# Heavy-chain and light-chain swaps in an antibody Fv against an actinobacterial DNA-binding protein

Target, a DNA-binding protein from Actinomycetota (possibly one domain of it): MAGPPRFLTLTDVAETLNTSSAQVYALVRRGELPAIKLGGRGQWRVEAEKLEEYIAGLYRATEEYVERHPFVDTETPDQPVVDEPEQAGEAG

Starting antibody Fv, each chain numbered sequentially from its own first residue: VH: EVQLVESGGGLVQPGGSLRLSCAASGFTLETALIHWVRQAPGKGLEWVGLILPASGDTIYDPKFQDRATISADNSKNTAYLQMNSLRAEDTAVYYCARENPYSLDYWGQGTLVTVSS VL: DIQMTQSPSSLSASVGDRVTITCRASRDINKNVNWYQQKPGKAPKVLIYYASNLEEGVPSRFSGSGSGTDYTLTISSLQPEDFATYYCLQGFGLGFTFGQGTKVEIK

Predicted starting complex, target first:
């Protein structure tokens, strides 16, 4: 099976993140997930590499939070929380 | 030429329901985002909700979420707003508007819904 | 839920005056604000998007500014056709919220 296309629809992103296209739209609107408008009538597209960068950022943010707020037994999770994208940023 | 035309307004009794249509021309509805906005006589603009017609996903203002349903029929290039349990304060002109990525750039003329006892 | 507090609710001004309208959000909305003009009996028309960008075809006497929670629409030299009601709209939350509106009247 071929890899994902270079540019993804909001629905494609929603499937990847296991969330709704409305939530993905909000991320795009805020500028948290970089996107482009395709054609003069404006369909949103997200470059696959930008989605991967976004996901990587979520992993790092979780790791940084856990490091700043350690538990009494000082264990650090082996993997970040990946299923809940954070909501921050600006729209372009 | 881009156009949005609302229809389905009129007089409704309290407790009743309405179903408004937003017929689009000059663009393909499925490629756009459609908002519903209302304005009571002499009052300000109030955002009701939106639909992404490509997926059917919707977002509502919480005050309407349990009695409003926004939908789209891409084969008819038309979006819809259904509202139930109408009250006098739902009397308003109802607009649909297309979003380009940053703003509501095209609006319909609006359709008046009057809810009177 | 994000509240938008728009002020003033109305103002009177003369042709040629500089007019300033403000919106304050209940939280940082990172410039996710648009400005709309509405004349009686008409649908709203977008003027400014993303706090400061002028929509195509809108006269340059309109400008927007602000960041964080505080945003401003300015009309540098009011013209007769600018007597209207103006609304801000936030798009930072999952949903959208209009300000209450500012009616700009002659005199």
């Amino acid at each position: 099976m071929a890899g994902p296309p270079r540019f993804l629809t909001l629905t494609d992103v929603a499937e990847t993140l296991n969330t709704s296209s409305a939530q993905v739209y909000a991320l795009v609107r805020r500028g948290e997930l970089p996107a482009i408008k395709l054609g003069g009538r404006g369909q949103w597209r997200v470059e696959a590499e930008k989605l991967e960068e976004y996901i990587a950022g979520l992993y790092r943010a979780t790791e940084e939070y856990v490091e700043r707020h350690p538990f009494v037994d000082t264990e650090t999770p082996d993997q970040p929380v990946v299923d809940e994208p954070e909501q921050a940023g600006e729209a372009g | 030429e881009v156009q949005l035309v609302e229809s389905g307004g009129g007089l409704v009794q309290p407790g009743g329901s309405l179903r408004l249509s937003c017929a689009a021309s000059g663009f393909t509805l499925e490629t756009a985002l459609i908002h519903w906005v209302r304005q009571a006589p002499g009052k300000g603009l109030e955002w009701v909700g939106l639909i992404l017609p490509a997926s059917g996903d919707t977002i509502y203002d919480p005050k309407f979420q349990d009695r409003a349903t926004i939908s789209a029929d891409n084969s008819k290039n038309t979006a819809y707003l259904q509202m139930n349990s109408l009250r006098a304060e739902d009397t308003a002109v109802y607009y649909c508007a297309r979003e380009n990525p940053y703003s509501l750039d095209y609006w319909g003329q609006g359709t008046l819904v009057t809810v009177s006892s | 839920d994000i509240q938008m507090t728009q002020s003033p609710s109305s103002l009177s001004a003369s042709v040629g005056d500089r007019v300033t309208i403000t919106c304050r959000a209940s939280r940082d909305i990172n410039k996710n604000v648009n400005w709309y003009q509405q004349k009686p009996g008409k649908a709203p028309k977008v003027l400014i998007y993303y706090a400061s960008n002028l929509e195509e075809g809108v006269p340059s006497r309109f400008s927007g500014s602000g960041s964080g929670t505080d945003y401003t629409l300015t009309i540098s030299s009011l013209q007769p056709e600018d007597f209207a009601t103006y609304y801000c709209l936030q798009g930072f939350g999952l949903g959208f919220t209009f300000g209450q509106g500012t009616k700009v009247e002659i005199k």

Both the structures and the effects described here are computed, not measured: each effect comes from comparing how a structure prediction model scored the interface before and after a swap.

## CDR-H2, CDR-H3 and the light-chain loops around Tyr25 and Arg29

The first design paired two swaps, heavy-chain leucine 52 to isoleucine in CDR-H2 and light-chain leucine 94 to tyrosine in CDR-L3. It was superior by the score and became the current lead. Ile52 kept the old leucine's packing against target Ser21, Ala22 and Tyr25. Residue 94 bonded to target Arg29 through its backbone both before and after, so that bond didn't depend on the new side chain. Elsewhere, heavy-chain Thr31 gained a hydrogen bond to target Gln43, and heavy-chain Leu50 and Ile59 now packed on Tyr25. The swaps came together, so the gain can't be assigned to either one.

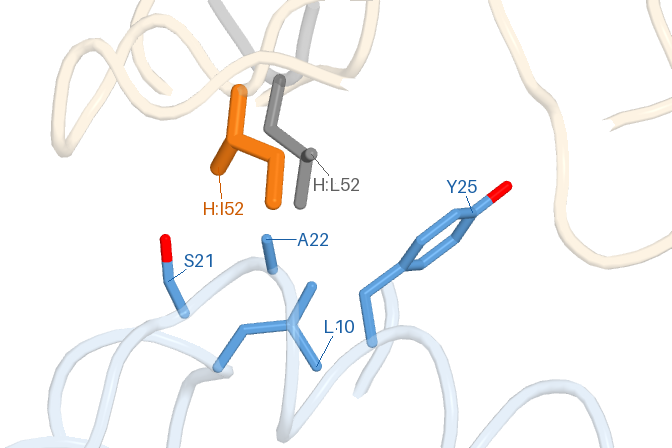
Heavy-chain leucine 52 (gray) to isoleucine (orange), with target residues Leu10, Ser21, Ala22 and Tyr25 in blue. These views use one predicted model apiece and draw its polar contacts as dashes; the text follows the consensus of the predictions, so the two can differ.

Next came heavy-chain glutamate 99 to phenylalanine, in CDR-H3. The predicted effect was strongly negative, and the lead stayed as it was. Glu99 had hydrogen-bonded to target Tyr25 and Trp44 while also packing on Tyr25. Phe99 could not be placed with any confidence. A likely reason is that phenylalanine's side chain can't form the hydrogen bonds that glutamate made to those two residues.

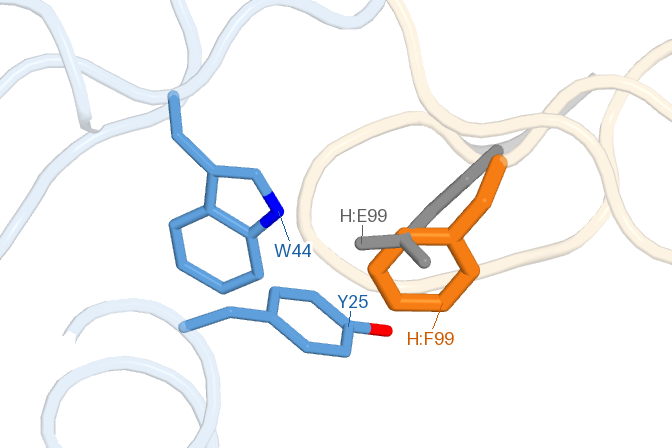
Heavy-chain glutamate 99 to phenylalanine, with the variant laid onto the earlier design's pose, near target Tyr25 and Trp44.

On the light chain, asparagine 32 to arginine changed CDR-L1. This swap was expected to help, and the design became the current lead. Asn32 had made a side-chain hydrogen bond to the backbone of target Arg29. Arg32 bonded to the backbone of both Arg29 and Arg30 and packed on Arg29 as well, probably because its side chain is longer. Heavy-chain Arg98 also gained a hydrogen bond to the backbone of target Gly40, while light-chain Phe92 lost its backbone bond to target Arg30.

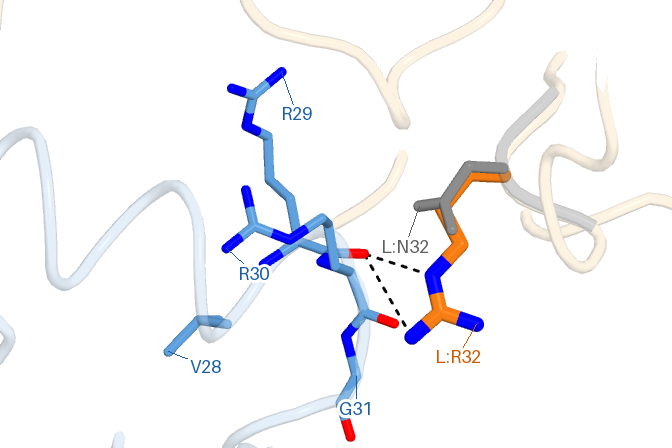
Light-chain asparagine 32 to arginine, with target residues Val28, Arg29, Arg30 and Gly31.

## CDR-H2 over Ser21, Ala22 and Tyr25

Heavy-chain aspartate 57 to serine was inferior by the score, so the lead did not change. Asp57 had hydrogen-bonded to the backbone of target Ser21 and Ala22 and to the Ser21 side chain, and it had packed on Ala22. Ser57 only packed on Ser21. Serine is shorter and carries no charge, which may be why those bonds were not replaced. Three CDR-H3 contacts also disappeared: Arg98 to Gly40, Asn100 to Gly42 and Pro101 to Gln43.

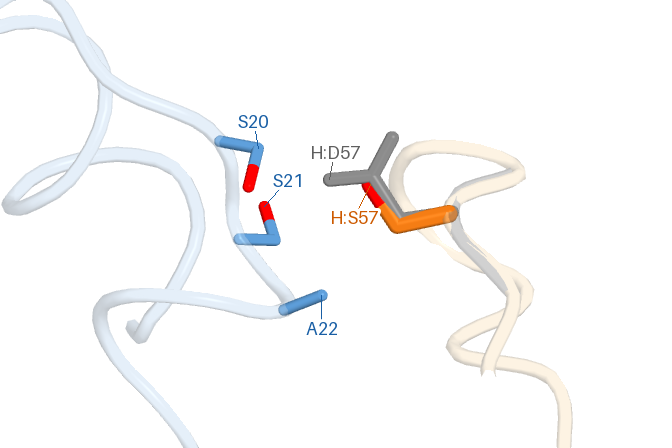
Heavy-chain aspartate 57 to serine, with the old binder laid onto the new pose, near target Ser20, Ser21 and Ala22.

With heavy-chain leucine 50 to alanine, the predicted effect was close to neutral, and the lead was kept. Leu50 had packed on target Tyr25, whereas the much smaller Ala50 had no steady contact with the target. There were changes in both directions nearby. Heavy-chain Leu33 now packed on target Leu10 and heavy-chain His35 hydrogen-bonded to Tyr25, but Thr31 stopped packing on Gln43 and light-chain Arg32 lost its bond to the Arg30 backbone. Those shifts may roughly cancel out.

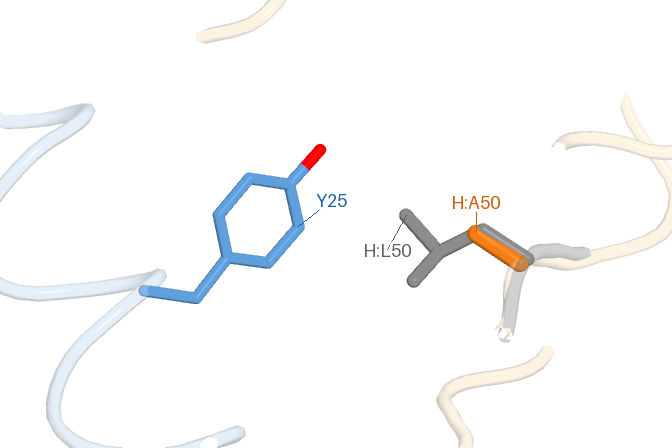
Heavy-chain leucine 50 to alanine, with target Tyr25.

## The CDR-H3 tip at Lys37, the Gly40–Gly42 loop and Trp44

Heavy-chain asparagine 100 to glutamate was expected to hurt, and the lead stood. On paper the contacts look good. Asn100 had packed on target Lys37 and Gly42 and bonded to the Gly42 backbone. Glu100 packed on Lys37 and Gly40, formed a salt bridge with Lys37 and bonded to the backbone of Arg41. These contacts don't explain the drop. They do show that an added salt bridge is no guarantee of a better prediction.

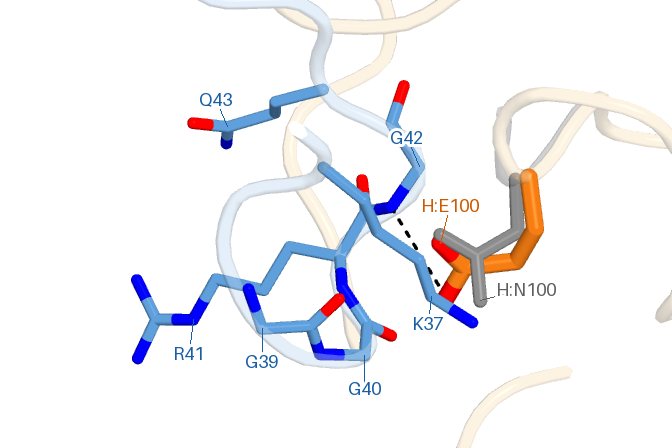
Heavy-chain asparagine 100 to glutamate, with target residues Lys37, Gly39, Gly40, Arg41, Gly42 and Gln43.

One position along, arginine 98 to histidine was also tried on the heavy chain. The predicted effect was positive, and this design became the current lead. Arg98 had bonded to the Gly40 backbone, while His98 packed on target Arg41 instead. Heavy-chain Val2 also packed on Arg41, the backbone of heavy-chain Gly26 bonded to it, and Asn100 gained a hydrogen bond to Lys37. In exchange, Thr31 lost its packing on Gln43, Asp57 its bond to the Ala22 backbone, and Asn100 its packing on Gly42. One plausible reason is charge: histidine is usually far less positive than arginine, which suits a site next to Arg41.

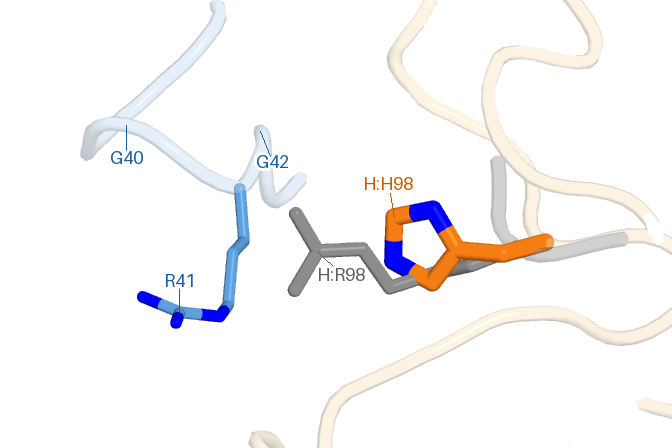
Heavy-chain arginine 98 to histidine, with target residues Gly40, Arg41 and Gly42.

Heavy-chain proline 101 to asparagine was far inferior by the score, and the lead was unchanged. Pro101 had packed on target Lys37, Gly42 and Trp44. Asn101 made only slight contact with Lys37 and Gly40, perhaps because a polar side chain is a poorer partner for tryptophan. The contacts from Val2 and Gly26 to Arg41 were lost too. Thr31 traded its hydrogen bond to Gln43 for packing, Ile52 packed on Ala22, and heavy-chain Tyr102 bonded to the Val28 backbone, but none of this made up the difference.

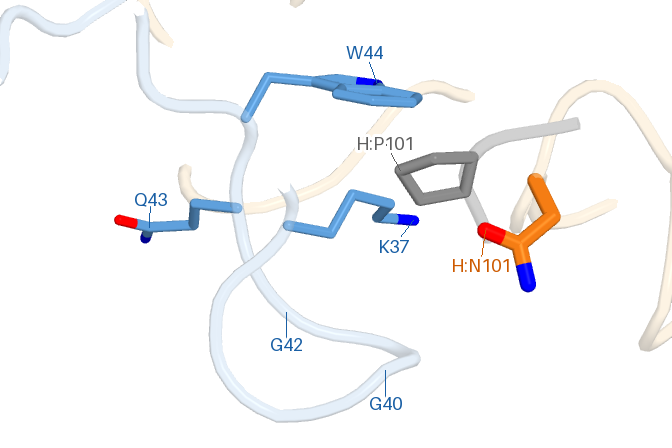
Heavy-chain proline 101 to asparagine, with target residues Lys37, Gly40, Gly42, Gln43 and Trp44.

## CDR-H1 and its neighbors, from Gln43 to Ser21

In CDR-H1, heavy-chain threonine 31 to serine scored about level with the lead, which was retained. Thr31 had hydrogen-bonded to target Gln43, while Ser31 made only a faint contact there. Serine has the same hydroxyl group, so chemistry alone doesn't explain the missing bond. The level score suggests that this bond contributes little.

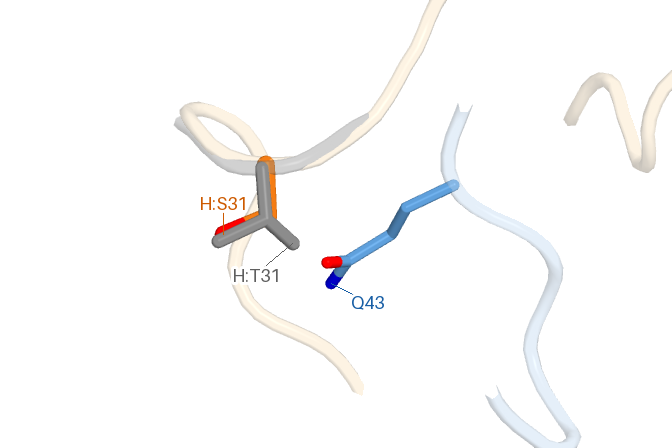
Heavy-chain threonine 31 to serine, with target Gln43.

Another design carried two heavy-chain swaps, phenylalanine 27 to tyrosine in CDR-H1 and serine 55 to tyrosine in CDR-H2. Together they were expected to hurt badly, and the lead stayed put. Phe27 had only grazed target Arg41, whereas Ser55 had hydrogen-bonded to target Ser21. Neither new tyrosine could be placed with confidence. The bulk of tyrosine at position 55 is a possible cause, but this design can't separate the two swaps.

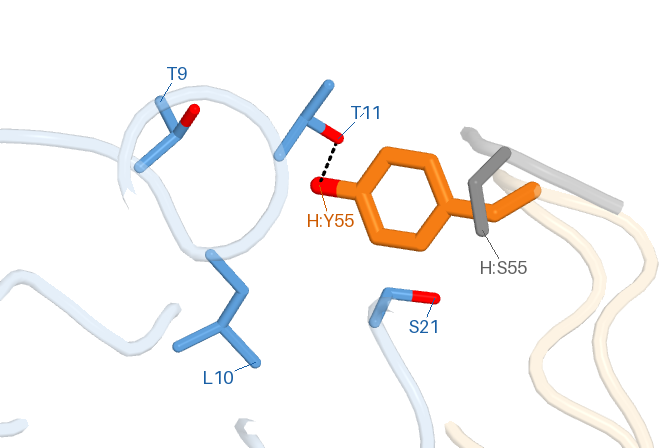
Heavy-chain serine 55 to tyrosine, with target residues Thr9, Leu10, Thr11 and Ser21.

Heavy-chain tyrosine 102 to glutamate, back in CDR-H3, had almost no predicted effect, and the lead was not replaced. Tyr102 had packed on target Trp44, and Glu102 made only a weak contact with it, as might be expected on losing an aromatic ring. Pro101 now packed on Gln43 and light-chain Tyr94 on target Ala26, while Thr31 lost its bond to Gln43.

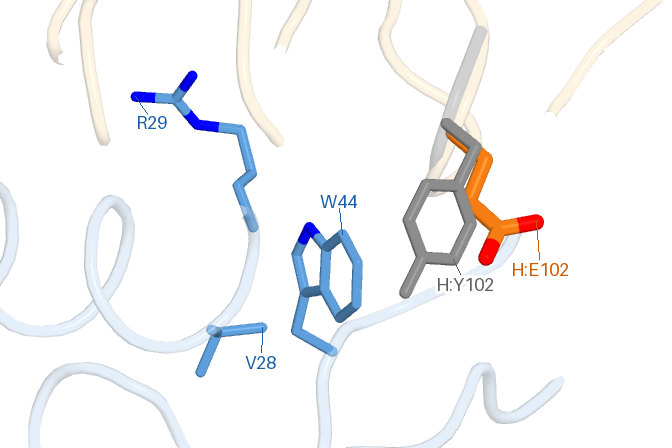
Heavy-chain tyrosine 102 to glutamate, with target residues Val28, Arg29 and Trp44.

Position 55 was also tested alone, with heavy-chain serine 55 to threonine. By the score it was neither superior nor inferior in any clear way, so the lead held. Thr55 kept the hydrogen bond to Ser21 and added packing on target Thr11 and Ser21. Threonine is only slightly larger than serine and keeps the hydroxyl, which probably explains why it was tolerated.

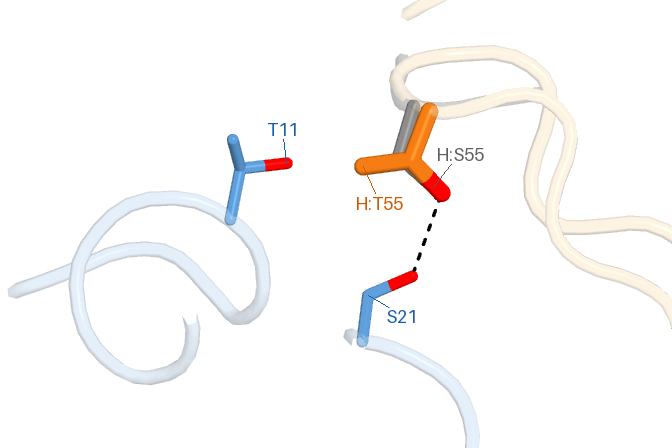
Heavy-chain serine 55 to threonine, with target Thr11 and Ser21.

Heavy-chain leucine 33 to phenylalanine was inferior by the score, and the lead remained. Leu33 had packed on target Tyr25 alone, and Phe33 packed on Leu10, Tyr25 and Trp44. The cost showed up elsewhere. Thr31 lost its bond to Gln43, and light-chain Arg32 lost both its bond to the Arg30 backbone and its packing on Arg30. The larger ring may have disturbed the fit around it.

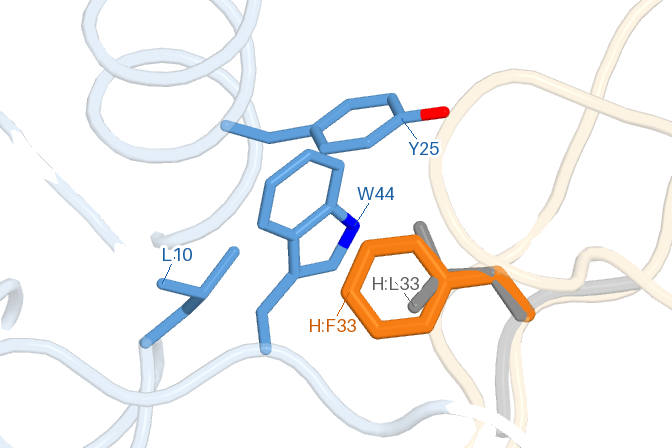
Heavy-chain leucine 33 to phenylalanine, with target residues Leu10, Tyr25 and Trp44.

## The light chain at Arg29 and Arg30

Two light-chain swaps were made together, arginine 32 to glutamate and phenylalanine 92 to glutamine. The predicted effect was strongly negative, and the lead was kept. Arg32 had bonded to the backbone of target Arg29 and Arg30 and packed on Arg30, where Phe92 packed too. Glu32 formed a salt bridge with Arg29, and Gln92 bonded to the Arg30 backbone. However, light-chain Gly93 and Tyr94 both lost their backbone bonds to Arg29, and heavy-chain Gly26 lost its bond to Arg41. Losing those bonds may outweigh the new salt bridge, though the share of each swap is unknown.

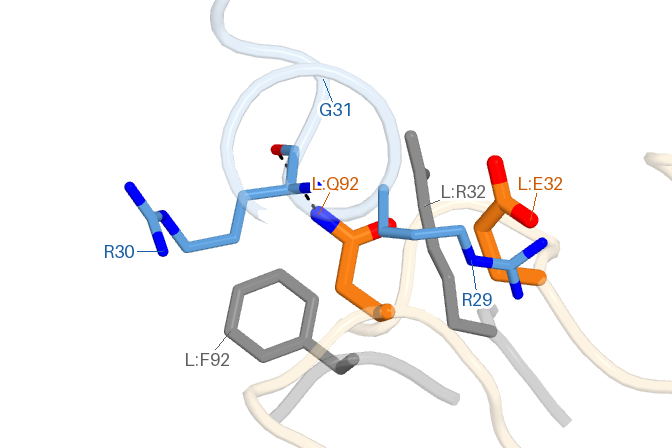
Light-chain arginine 32 to glutamate and phenylalanine 92 to glutamine, with target residues Arg29, Arg30 and Gly31.

## Heavy-chain aliphatic positions facing Tyr25

Heavy-chain leucine 33 to isoleucine came out roughly even with the lead, which was not replaced. Ile33 packed on target Tyr25 just as Leu33 had, and light-chain Tyr94 picked up packing on Ala26. The two side chains are the same size and equally greasy, which fits the small effect.

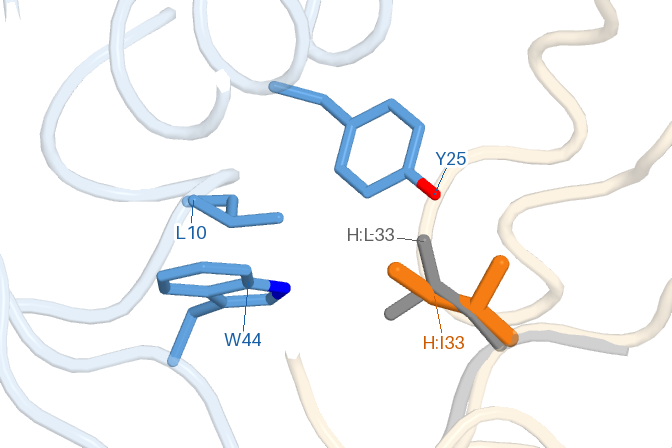
Heavy-chain leucine 33 to isoleucine, with target residues Leu10, Tyr25 and Trp44.

Heavy-chain leucine 50 to methionine was likewise expected neither to help nor to hurt noticeably, and the lead was unchanged. Met50 packed on Tyr25 as Leu50 had, one flexible hydrophobic side chain standing in for another.

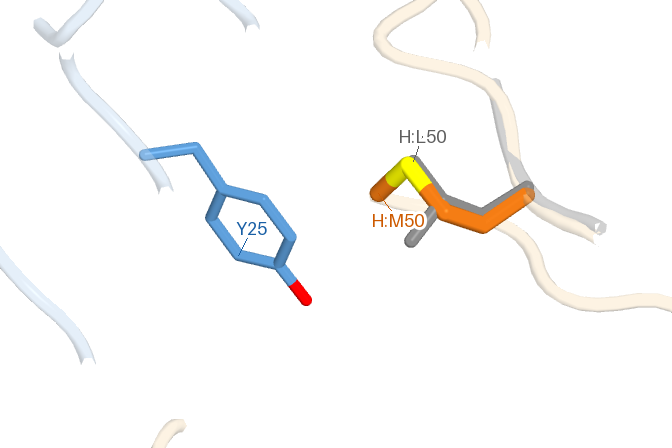
Heavy-chain leucine 50 to methionine, with target Tyr25.

## The best design and what this target wants

The best design overall was the one reached with heavy-chain arginine 98 to histidine. It also carries heavy-chain Ile52, light-chain Tyr94 and light-chain Arg32, and it is predicted to be far superior to the start, with moderate confidence in its modelled interface.

Final antibody Fv: VH: EVQLVESGGGLVQPGGSLRLSCAASGFTLETALIHWVRQAPGKGLEWVGLIIPASGDTIYDPKFQDRATISADNSKNTAYLQMNSLRAEDTAVYYCAHENPYSLDYWGQGTLVTVSS VL: DIQMTQSPSSLSASVGDRVTITCRASRDINKRVNWYQQKPGKAPKVLIYYASNLEEGVPSRFSGSGSGTDYTLTISSLQPEDFATYYCLQGFGYGFTFGQGTKVEIK

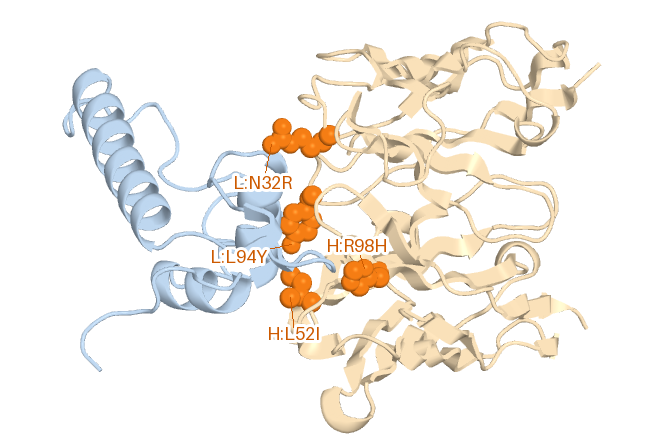
The whole final complex, with the target in pale blue, the binder in pale orange and the side chains that differ from the start as orange spheres.

On the heavy chain, the predictions favor an acidic, hydrogen-bonding residue at 99, facing Tyr25 and Trp44, and aspartate at 57, facing Ser21. They favor proline at 101 against Lys37, Gly42 and Trp44. Near Arg41, histidine is preferred to arginine at 98, and asparagine to glutamate at 100, even though glutamate can pair with Lys37.

Facing Tyr25, position 33 suits leucine or isoleucine but not the larger phenylalanine. Position 50 accepts leucine, methionine or even alanine. Positions 31 and 102 also look forgiving in the swaps tried, and 55 takes serine or threonine. Tyrosine at 55 is best avoided, with some doubt, since it was only tested alongside a change at 27.

On the light chain, arginine at 32 is favored over asparagine for reaching the backbone of Arg29 and Arg30. Replacing it with glutamate while also removing Phe92 looks harmful, but which change matters more is open. So is the split of credit between heavy-chain Ile52 and light-chain Tyr94.

The broader lesson is to be wary of adding acidic residues just because the target surface is rich in arginine and lysine. Both designs that gained a salt bridge this way were predicted to be worse. What the predictions reward here is keeping the hydrogen bonds to the target's backbone and a close fit around Tyr25 and Trp44.